The target is a DUF3126 domain-containing protein from Pseudomonadota.

Target sequence: MDDREILKLQRYLNTLFGSHAVRVKRGPQKEAAEVEVDEEFVGTIYRDDEEGEVSYTFTMVILDVDLEKNGAAAR

Starting minibinder sequence: MSLLEKLKEELAEAIESKDPKAVKYLIKRMLSIHLKASKKGYGEAGTRTENFELDGVPYEATFTPDVFFDKNGNLEFIEFTIVIRKIQ

The predicted pose of the binder on its target:
Amino acid sequence: MDDREILKLQRYLNTLFGSHAVRVKRGPQKEAAEVEVDEEFVGTIYRDDEEGEVSYTFTMVILDVDLEKNGAAAR
Amino acid sequence: MSLLEKLKEELAEAIESKDPKAVKYLIKRMLSIHLKASKKGYGEAGTRTENFELDGVPYEATFTPDVFFDKNGNLEFIEFTIVIRKIQ
């Protein structure tokens, strides 16, 4: 995955989440990238081009426990 | 703005605010959309597809939230997947 793809994905995810804190970085694998929000890892992007077309799959795992860190103050 | 686009913005706010009640609500809204589209139960909810442009290039995004519950029926975690594909 090249630098231009990474920047495009980063801009898209920032627009999607309504944020300026999303960062996309190269992952340990050639076709993978890591996504962080405020320096916290939130998911991965995998690039796939097997069908003659390039696609990107972003997967984010959200744990209920992680959300409760701040949600305990909200009623 | 599309309903999915609105829900994505609200989910981003809920994640940044670390608000579990808002995230649960948004998951329920997304599940409702998938159930409507598929006419099936939770585990068979259909995907939603939206088109957008990035730097003048058209893309298609497919959204699939997979919601996991523990044996008591409480939310355990969400796996939210977005497949982004360039439209030729």

All structures and binding outcomes described here are computed predictions, and none has been measured.

## Variant 1: R85→L

Does R85→L give the binder stronger predicted binding than the starting design?

Prediction: No, the two are about equal. On the binder's third strand, R85 forms a salt bridge with target E53 and rests against target S55. Leucine cannot keep the charge pair, which suggests it is dispensable, though the variant has no reliable placement to confirm this. The starting design remains the current lead.

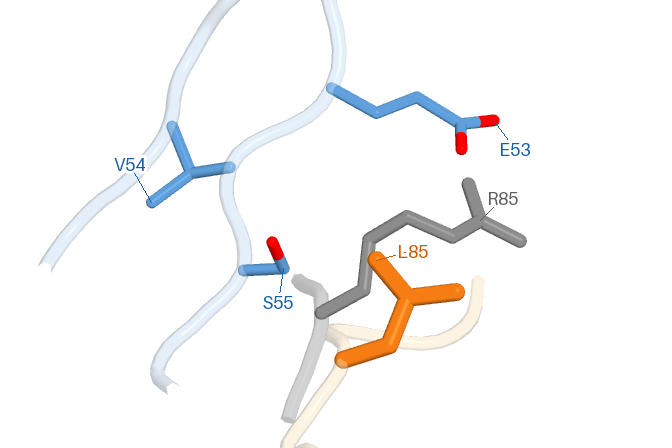
R85→L near target E53, V54 and S55, with the old side chain gray, the new one orange and target residues blue. Here and below, any dashes link polar atoms that lie close in one sampled model; some don't hold up in repeat predictions, and the text doesn't count them.

## Variant 2: F80→H

Where does the F80→H variant land relative to the current lead?

Prediction: Below it. Binder F80, also on the third strand, makes a backbone hydrogen bond with target M60 and packs against it. The variant's placement is uncertain, but polar histidine is plausibly a poorer neighbor for methionine.

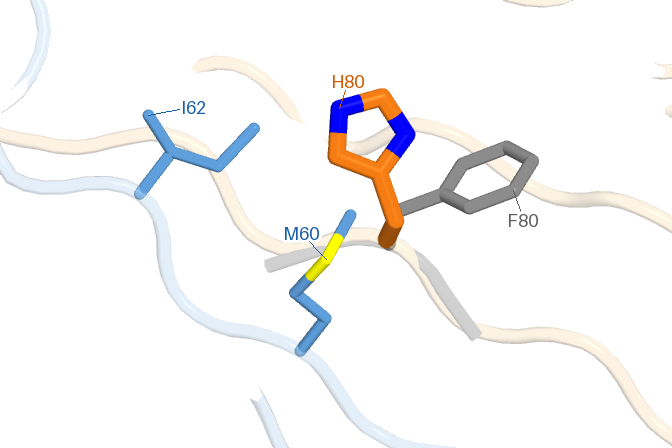
F80→H beside target M60 and I62.

## Variant 3: I82→T

Can you tell how predicted binding shifts, if at all, with I82→T?

Prediction: It shifts downward. Binder I82 pairs its third-strand backbone with target F58 and packs against that residue. Threonine keeps the branched shape but is smaller and carries a hydroxyl, probably a poor trade beside an aromatic ring. Its contacts cannot be assigned reliably.

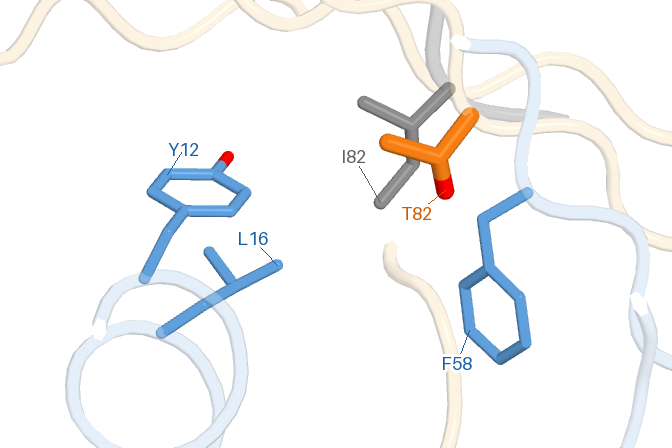
I82→T with target Y12, L16 and F58.

## Variant 4: K24→R

What does K24→R do to the modelled strength of the complex?

Prediction: Nothing notable. Neither residue holds a steady target contact from this spot on the binder's second helix. The binder shifts, bringing its I27 against target M60 and its K28 against target I62, while its I78 stops packing on I62. These changes may offset one another, and the replacement is not kept.

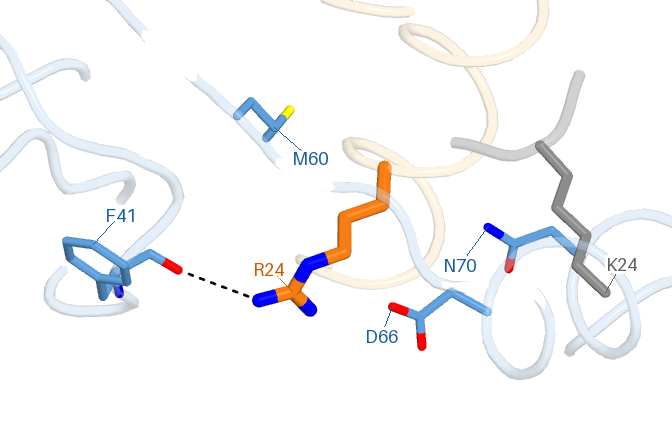
K24→R with target F41, M60, D66 and N70, the old binder overlaid on the new pose.

## Variant 5: F80→I

Is F80→I expected to bind more strongly than the current lead?

Prediction: No, it roughly matches the lead, and F80 stays. Isoleucine's contacts are uncertain. Since it is tolerated where histidine is not, nonpolar character may matter more than a ring beside target M60.

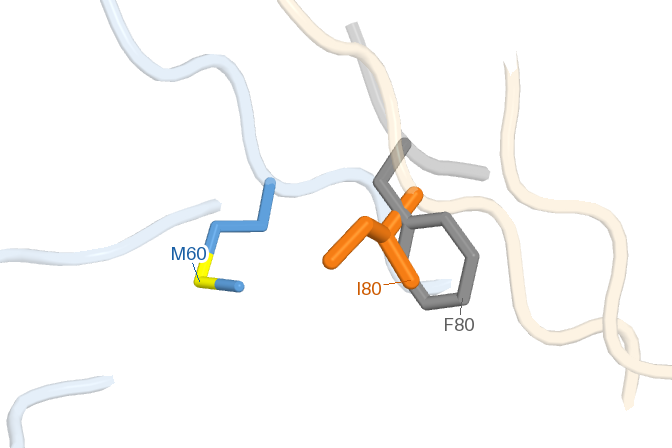
F80→I beside target M60.

## Variant 6: K21→Q

Where does K21→Q stand against the current lead?

Prediction: On par. K21, on the binder's second helix, has no lasting target partner, so removing its charge probably costs little. The variant cannot be placed with confidence and is not carried forward.

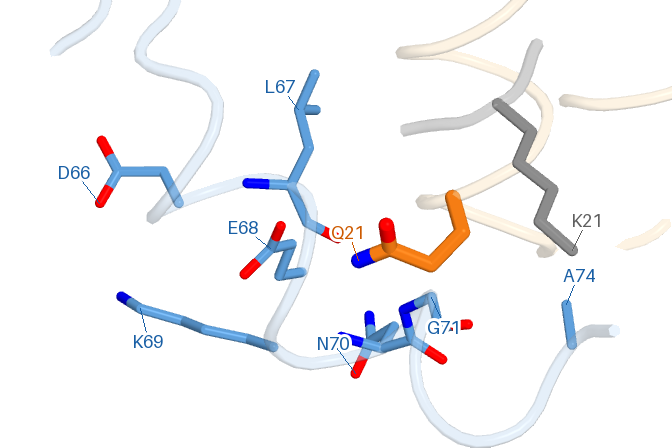
K21→Q overlaid on the earlier pose, near target residues including D66, L67 and E68.

## Variant 7: I82→S

How does computed binding shift, if at all, with I82→S?

Prediction: It moves downward. Serine removes most of the hydrocarbon that binder I82 sets against target F58. No dependable arrangement emerges, but the result agrees with threonine in suggesting that small polar side chains suit this position poorly.

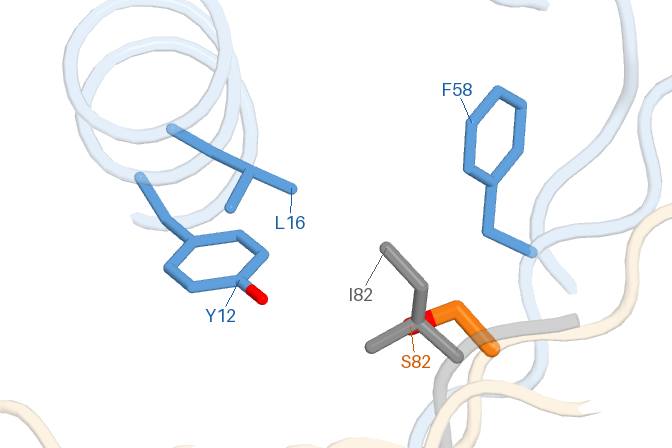
I82→S with target Y12, L16 and F58.

## Variant 8: S32→Y

What does S32→Y do to the predicted strength of the complex?

Prediction: It strengthens it greatly. On the binder's second helix, S32 has no steady target contact, whereas tyrosine reaches target L67. Its broad ring offers leucine a packing surface that serine lacks.

The binder also repositions. On its first helix, K8 now meets target F17 and G18, and I15 meets target A21, while binder I78 and F80 lose their packing on target I62 and M60, respectively. The gain may reflect both the new ring contact and this wider rearrangement. The variant becomes the current lead.

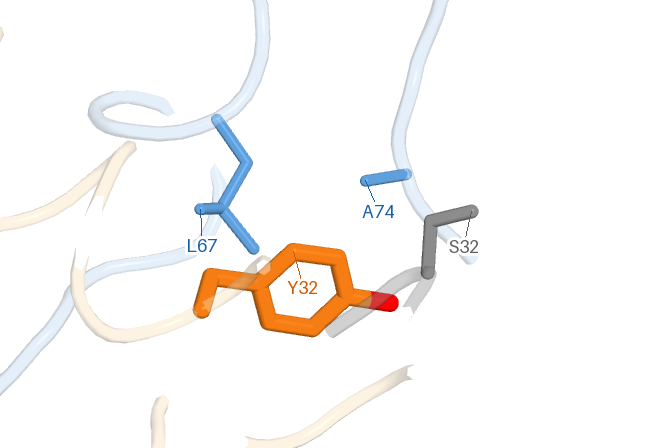
S32→Y with target L67 and A74, the old binder overlaid on the new pose.

## Variant 9: E13→D

Does E13→D bring stronger predicted binding than the current lead, which now carries Y32?

Prediction: No, binding is about level. The replacement shortens a side chain on the binder's first helix and keeps its charge. Neither version steadily engages the target, and E13 is retained.

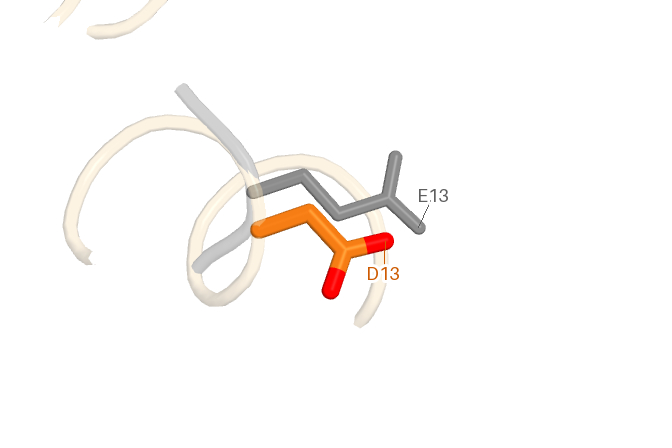
E13→D, with no target residue close enough to be drawn.

## Variant 10: F52→Y

Where does the F52→Y variant land relative to the current lead?

Prediction: Below it. Both rings lie against target Y12 from the binder's first strand. Elsewhere, binder T81 loses contact with target T57 and T59, and binder I84 stops packing against target Y56. Accommodating the added hydroxyl may disturb the fit of the third strand.

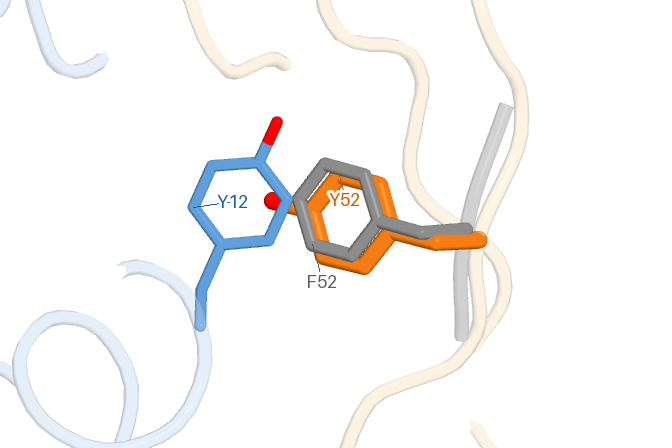
F52→Y beside target Y12.

## Variant 11: F80→A

Can you tell how modelled binding shifts, if at all, with F80→A?

Prediction: It shifts sharply upward. In the current lead, binder F80 leans on target I62. Alanine gives up that contact but keeps the backbone hydrogen bond to target M60. Binder L31 now packs against target I62, binder H34 hydrogen-bonds to the backbone of target L16, and binder V83 meets target T57. The binder loses its I15 contact with target A21, its L31 contact with target F17 and its K24 salt bridge with target E40.

A small side chain plausibly lets the second helix settle better against the target, room that the bulkier histidine and isoleucine, tried before Y32 was present, would not offer. The variant becomes the current lead, carrying Y32 and A80.

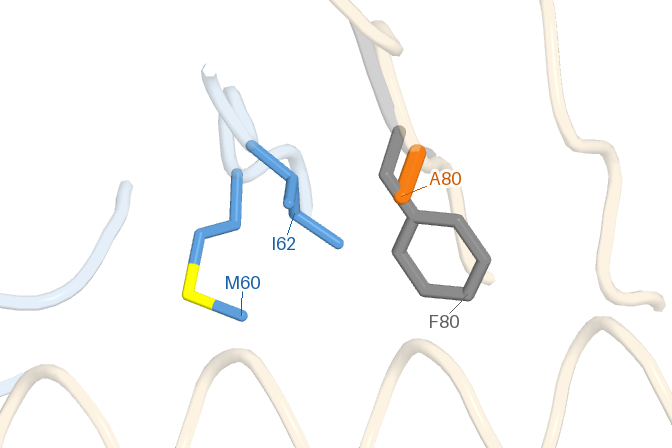
F80→A beside target M60 and I62.

## Variant 12: L26→D

What does L26→D do to the computed strength of the complex?

Prediction: It weakens it severely. Binder L26 has no steady target contact and the variant's placement is uncertain, so contacts do not explain the loss. Aspartate is charged and a poor helix former, and may destabilize the second helix, where it sits.

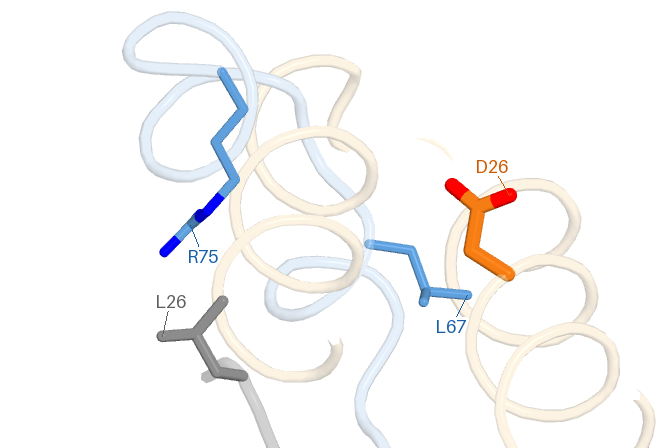
L26→D overlaid on the earlier pose, with target L67 and R75.

## Variant 13: Y25→F

Does Y25→F improve predicted binding over the current lead?

Prediction: No, it is about the same. Either ring on the binder's second helix rests against target D66, so the hydroxyl seems unnecessary. Binder R85 gains a salt bridge with target E53 without a clear overall benefit. Y25 stays.

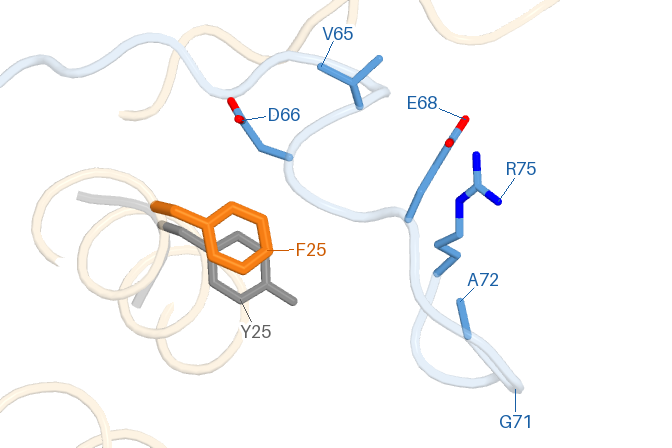
Y25→F near target residues including V65, D66 and E68.

## Variant 14: A61→G

Where does A61→G stand against the current lead?

Prediction: Far below it. On the binder's second strand, alanine and glycine both only graze target Y12. The binder moves, however: its E50 gains packing on target Y12 and L16, and its F52 on target K8. Meanwhile its K18 loses a salt bridge with target D38, and its P20 and K24 stop packing against target E40. Glycine's flexibility may loosen the sheet that positions the rest of the binder.

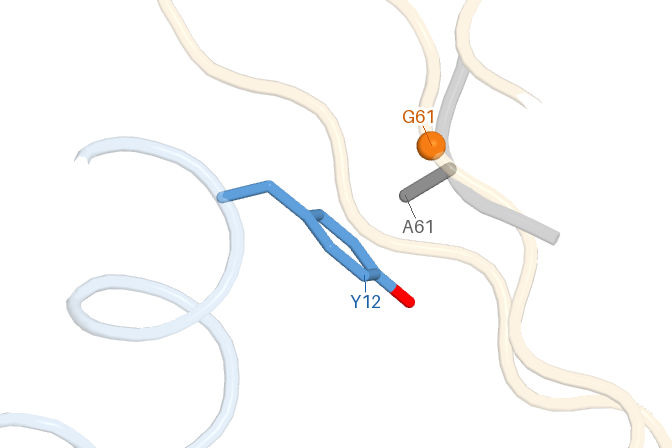
A61→G with target Y12, the old binder overlaid on the new pose.

## Variant 15: I84→L

How does expected binding shift, if at all, with I84→L?

Prediction: It drops steeply. On the third strand, binder I84 packs against target Y12 and Y56 and shares a backbone hydrogen bond with Y56. Leucine touches target K8, L9 and Y12 but loses both links to Y56. The binder shifts, gaining some contacts while losing others, including its H34 bond to target L16. Isoleucine branches next to the backbone, which favors strands and may help hold this pairing.

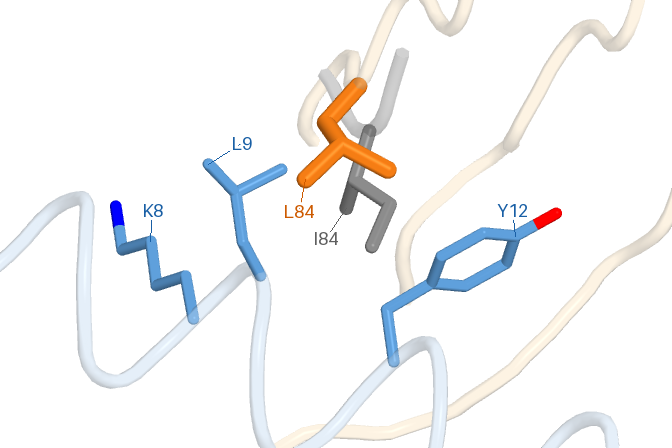
I84→L with target K8, L9 and Y12, the old binder overlaid on the new pose.

## Variant 16: A80→L

What does A80→L do to the modelled strength of the complex?

Prediction: It weakens it greatly. Leucine keeps the backbone bond to target M60 and touches target I62, as phenylalanine does. Binder L31 gains target L16 and F17, and binder I15 trades target D38 for A21, but binder I27 loses target M60 and binder K18 loses its salt bridge with D38. This partly reverses the changes seen with alanine, supporting the idea that bulk here obstructs the helices' fit.

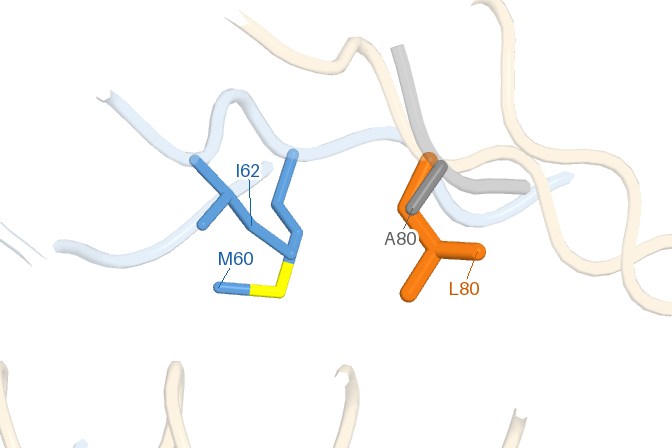
A80→L beside target M60 and I62.

## Variant 17: D55→S

Does D55→S give stronger computed binding than the current lead?

Prediction: No, binding is much weaker. D55, in a binder loop, forms a salt bridge with target R11 that neutral serine cannot reproduce. Losing it is a likely cause, although the variant yields no trustworthy arrangement.

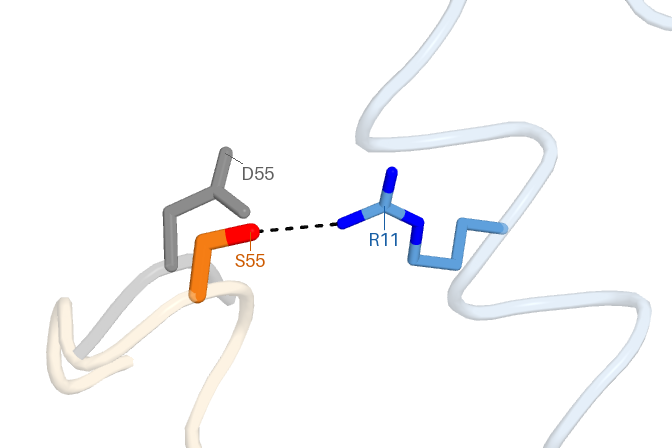
D55→S beside target R11.

## Variant 18: I82→Y

Where does the I82→Y variant land relative to the current lead?

Prediction: Far below it. Tyrosine's contacts are uncertain, but it may be too large for the space binder I82 fills against target F58. Together with threonine and serine, it points to a preference for a medium-sized, nonpolar side chain.

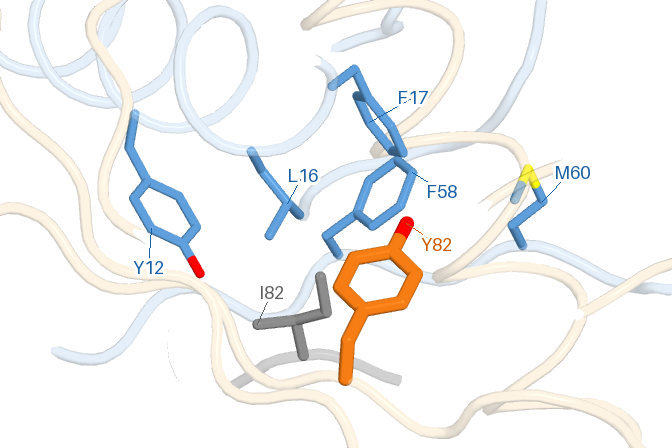
I82→Y overlaid on the earlier pose, with target Y12, L16, F17, F58 and M60.

## Variant 19: E50→F

Can you tell how predicted binding shifts, if at all, with E50→F?

Prediction: It shifts far downward. E50, on the binder's first strand, hydrogen-bonds to target Y12. A phenylalanine side chain cannot make that bond and adds bulk. Either could contribute, but the variant cannot be placed reliably enough to tell.

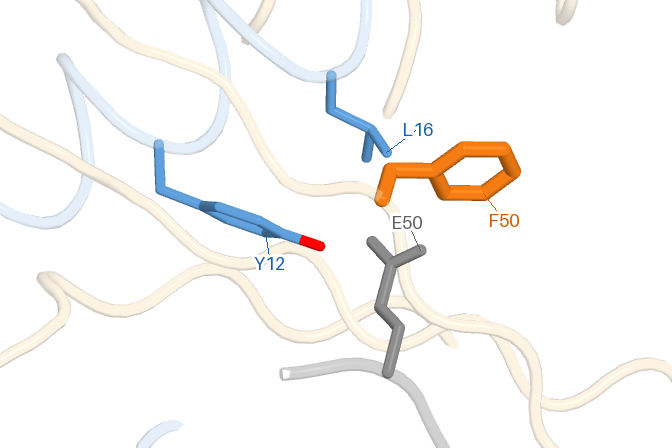
E50→F overlaid on the earlier pose, with target Y12 and L16.

## What the target wants from a binder

The best design carries S32→Y and F80→A. It has a confidently modelled interface and is predicted to bind far better than the starting design.

Final sequence: MSLLEKLKEELAEAIESKDPKAVKYLIKRMLYIHLKASKKGYGEAGTRTENFELDGVPYEATFTPDVFFDKNGNLEFIEATIVIRKIQ

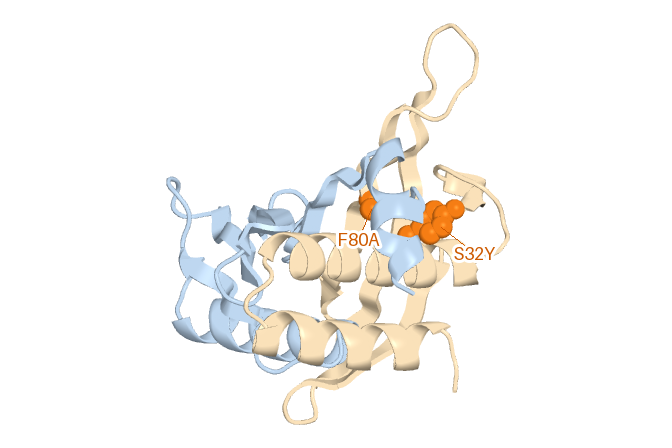
The whole final complex, with the target pale blue, the binder pale orange and the side chains that differ from the start as orange spheres.

The predictions favor a binder strand that pairs backbone to backbone with the target, joining binder E76, I78, A80, I82 and I84 to target D64, I62, M60, F58 and Y56. Among the residues tried, isoleucine does best at binder positions 82 and 84. Position 80 does best with small alanine, apparently leaving room for binder I27 and L31 on the nonpolar surface around target M60 and I62. On the same helix as those two, a tyrosine at position 32 is favored and reaches target L67.

Facing the target's R11 and Y12, the predictions favor an acidic side chain at binder position 55, a hydrogen-bonding glutamate at 50 and a ring without a hydroxyl at 52. The replacements tried at binder positions 13, 21, 24, 25 and 85 make little difference in the designs where they are tested.

The predictions disfavor polar or oversized side chains at binder position 82, bulk at 80, leucine at 84, and loss of the polar contacts at 50 and 55. They also argue against aspartate at 26 and glycine at 61, positions that have little contact with the target but probably support the binder's own fold.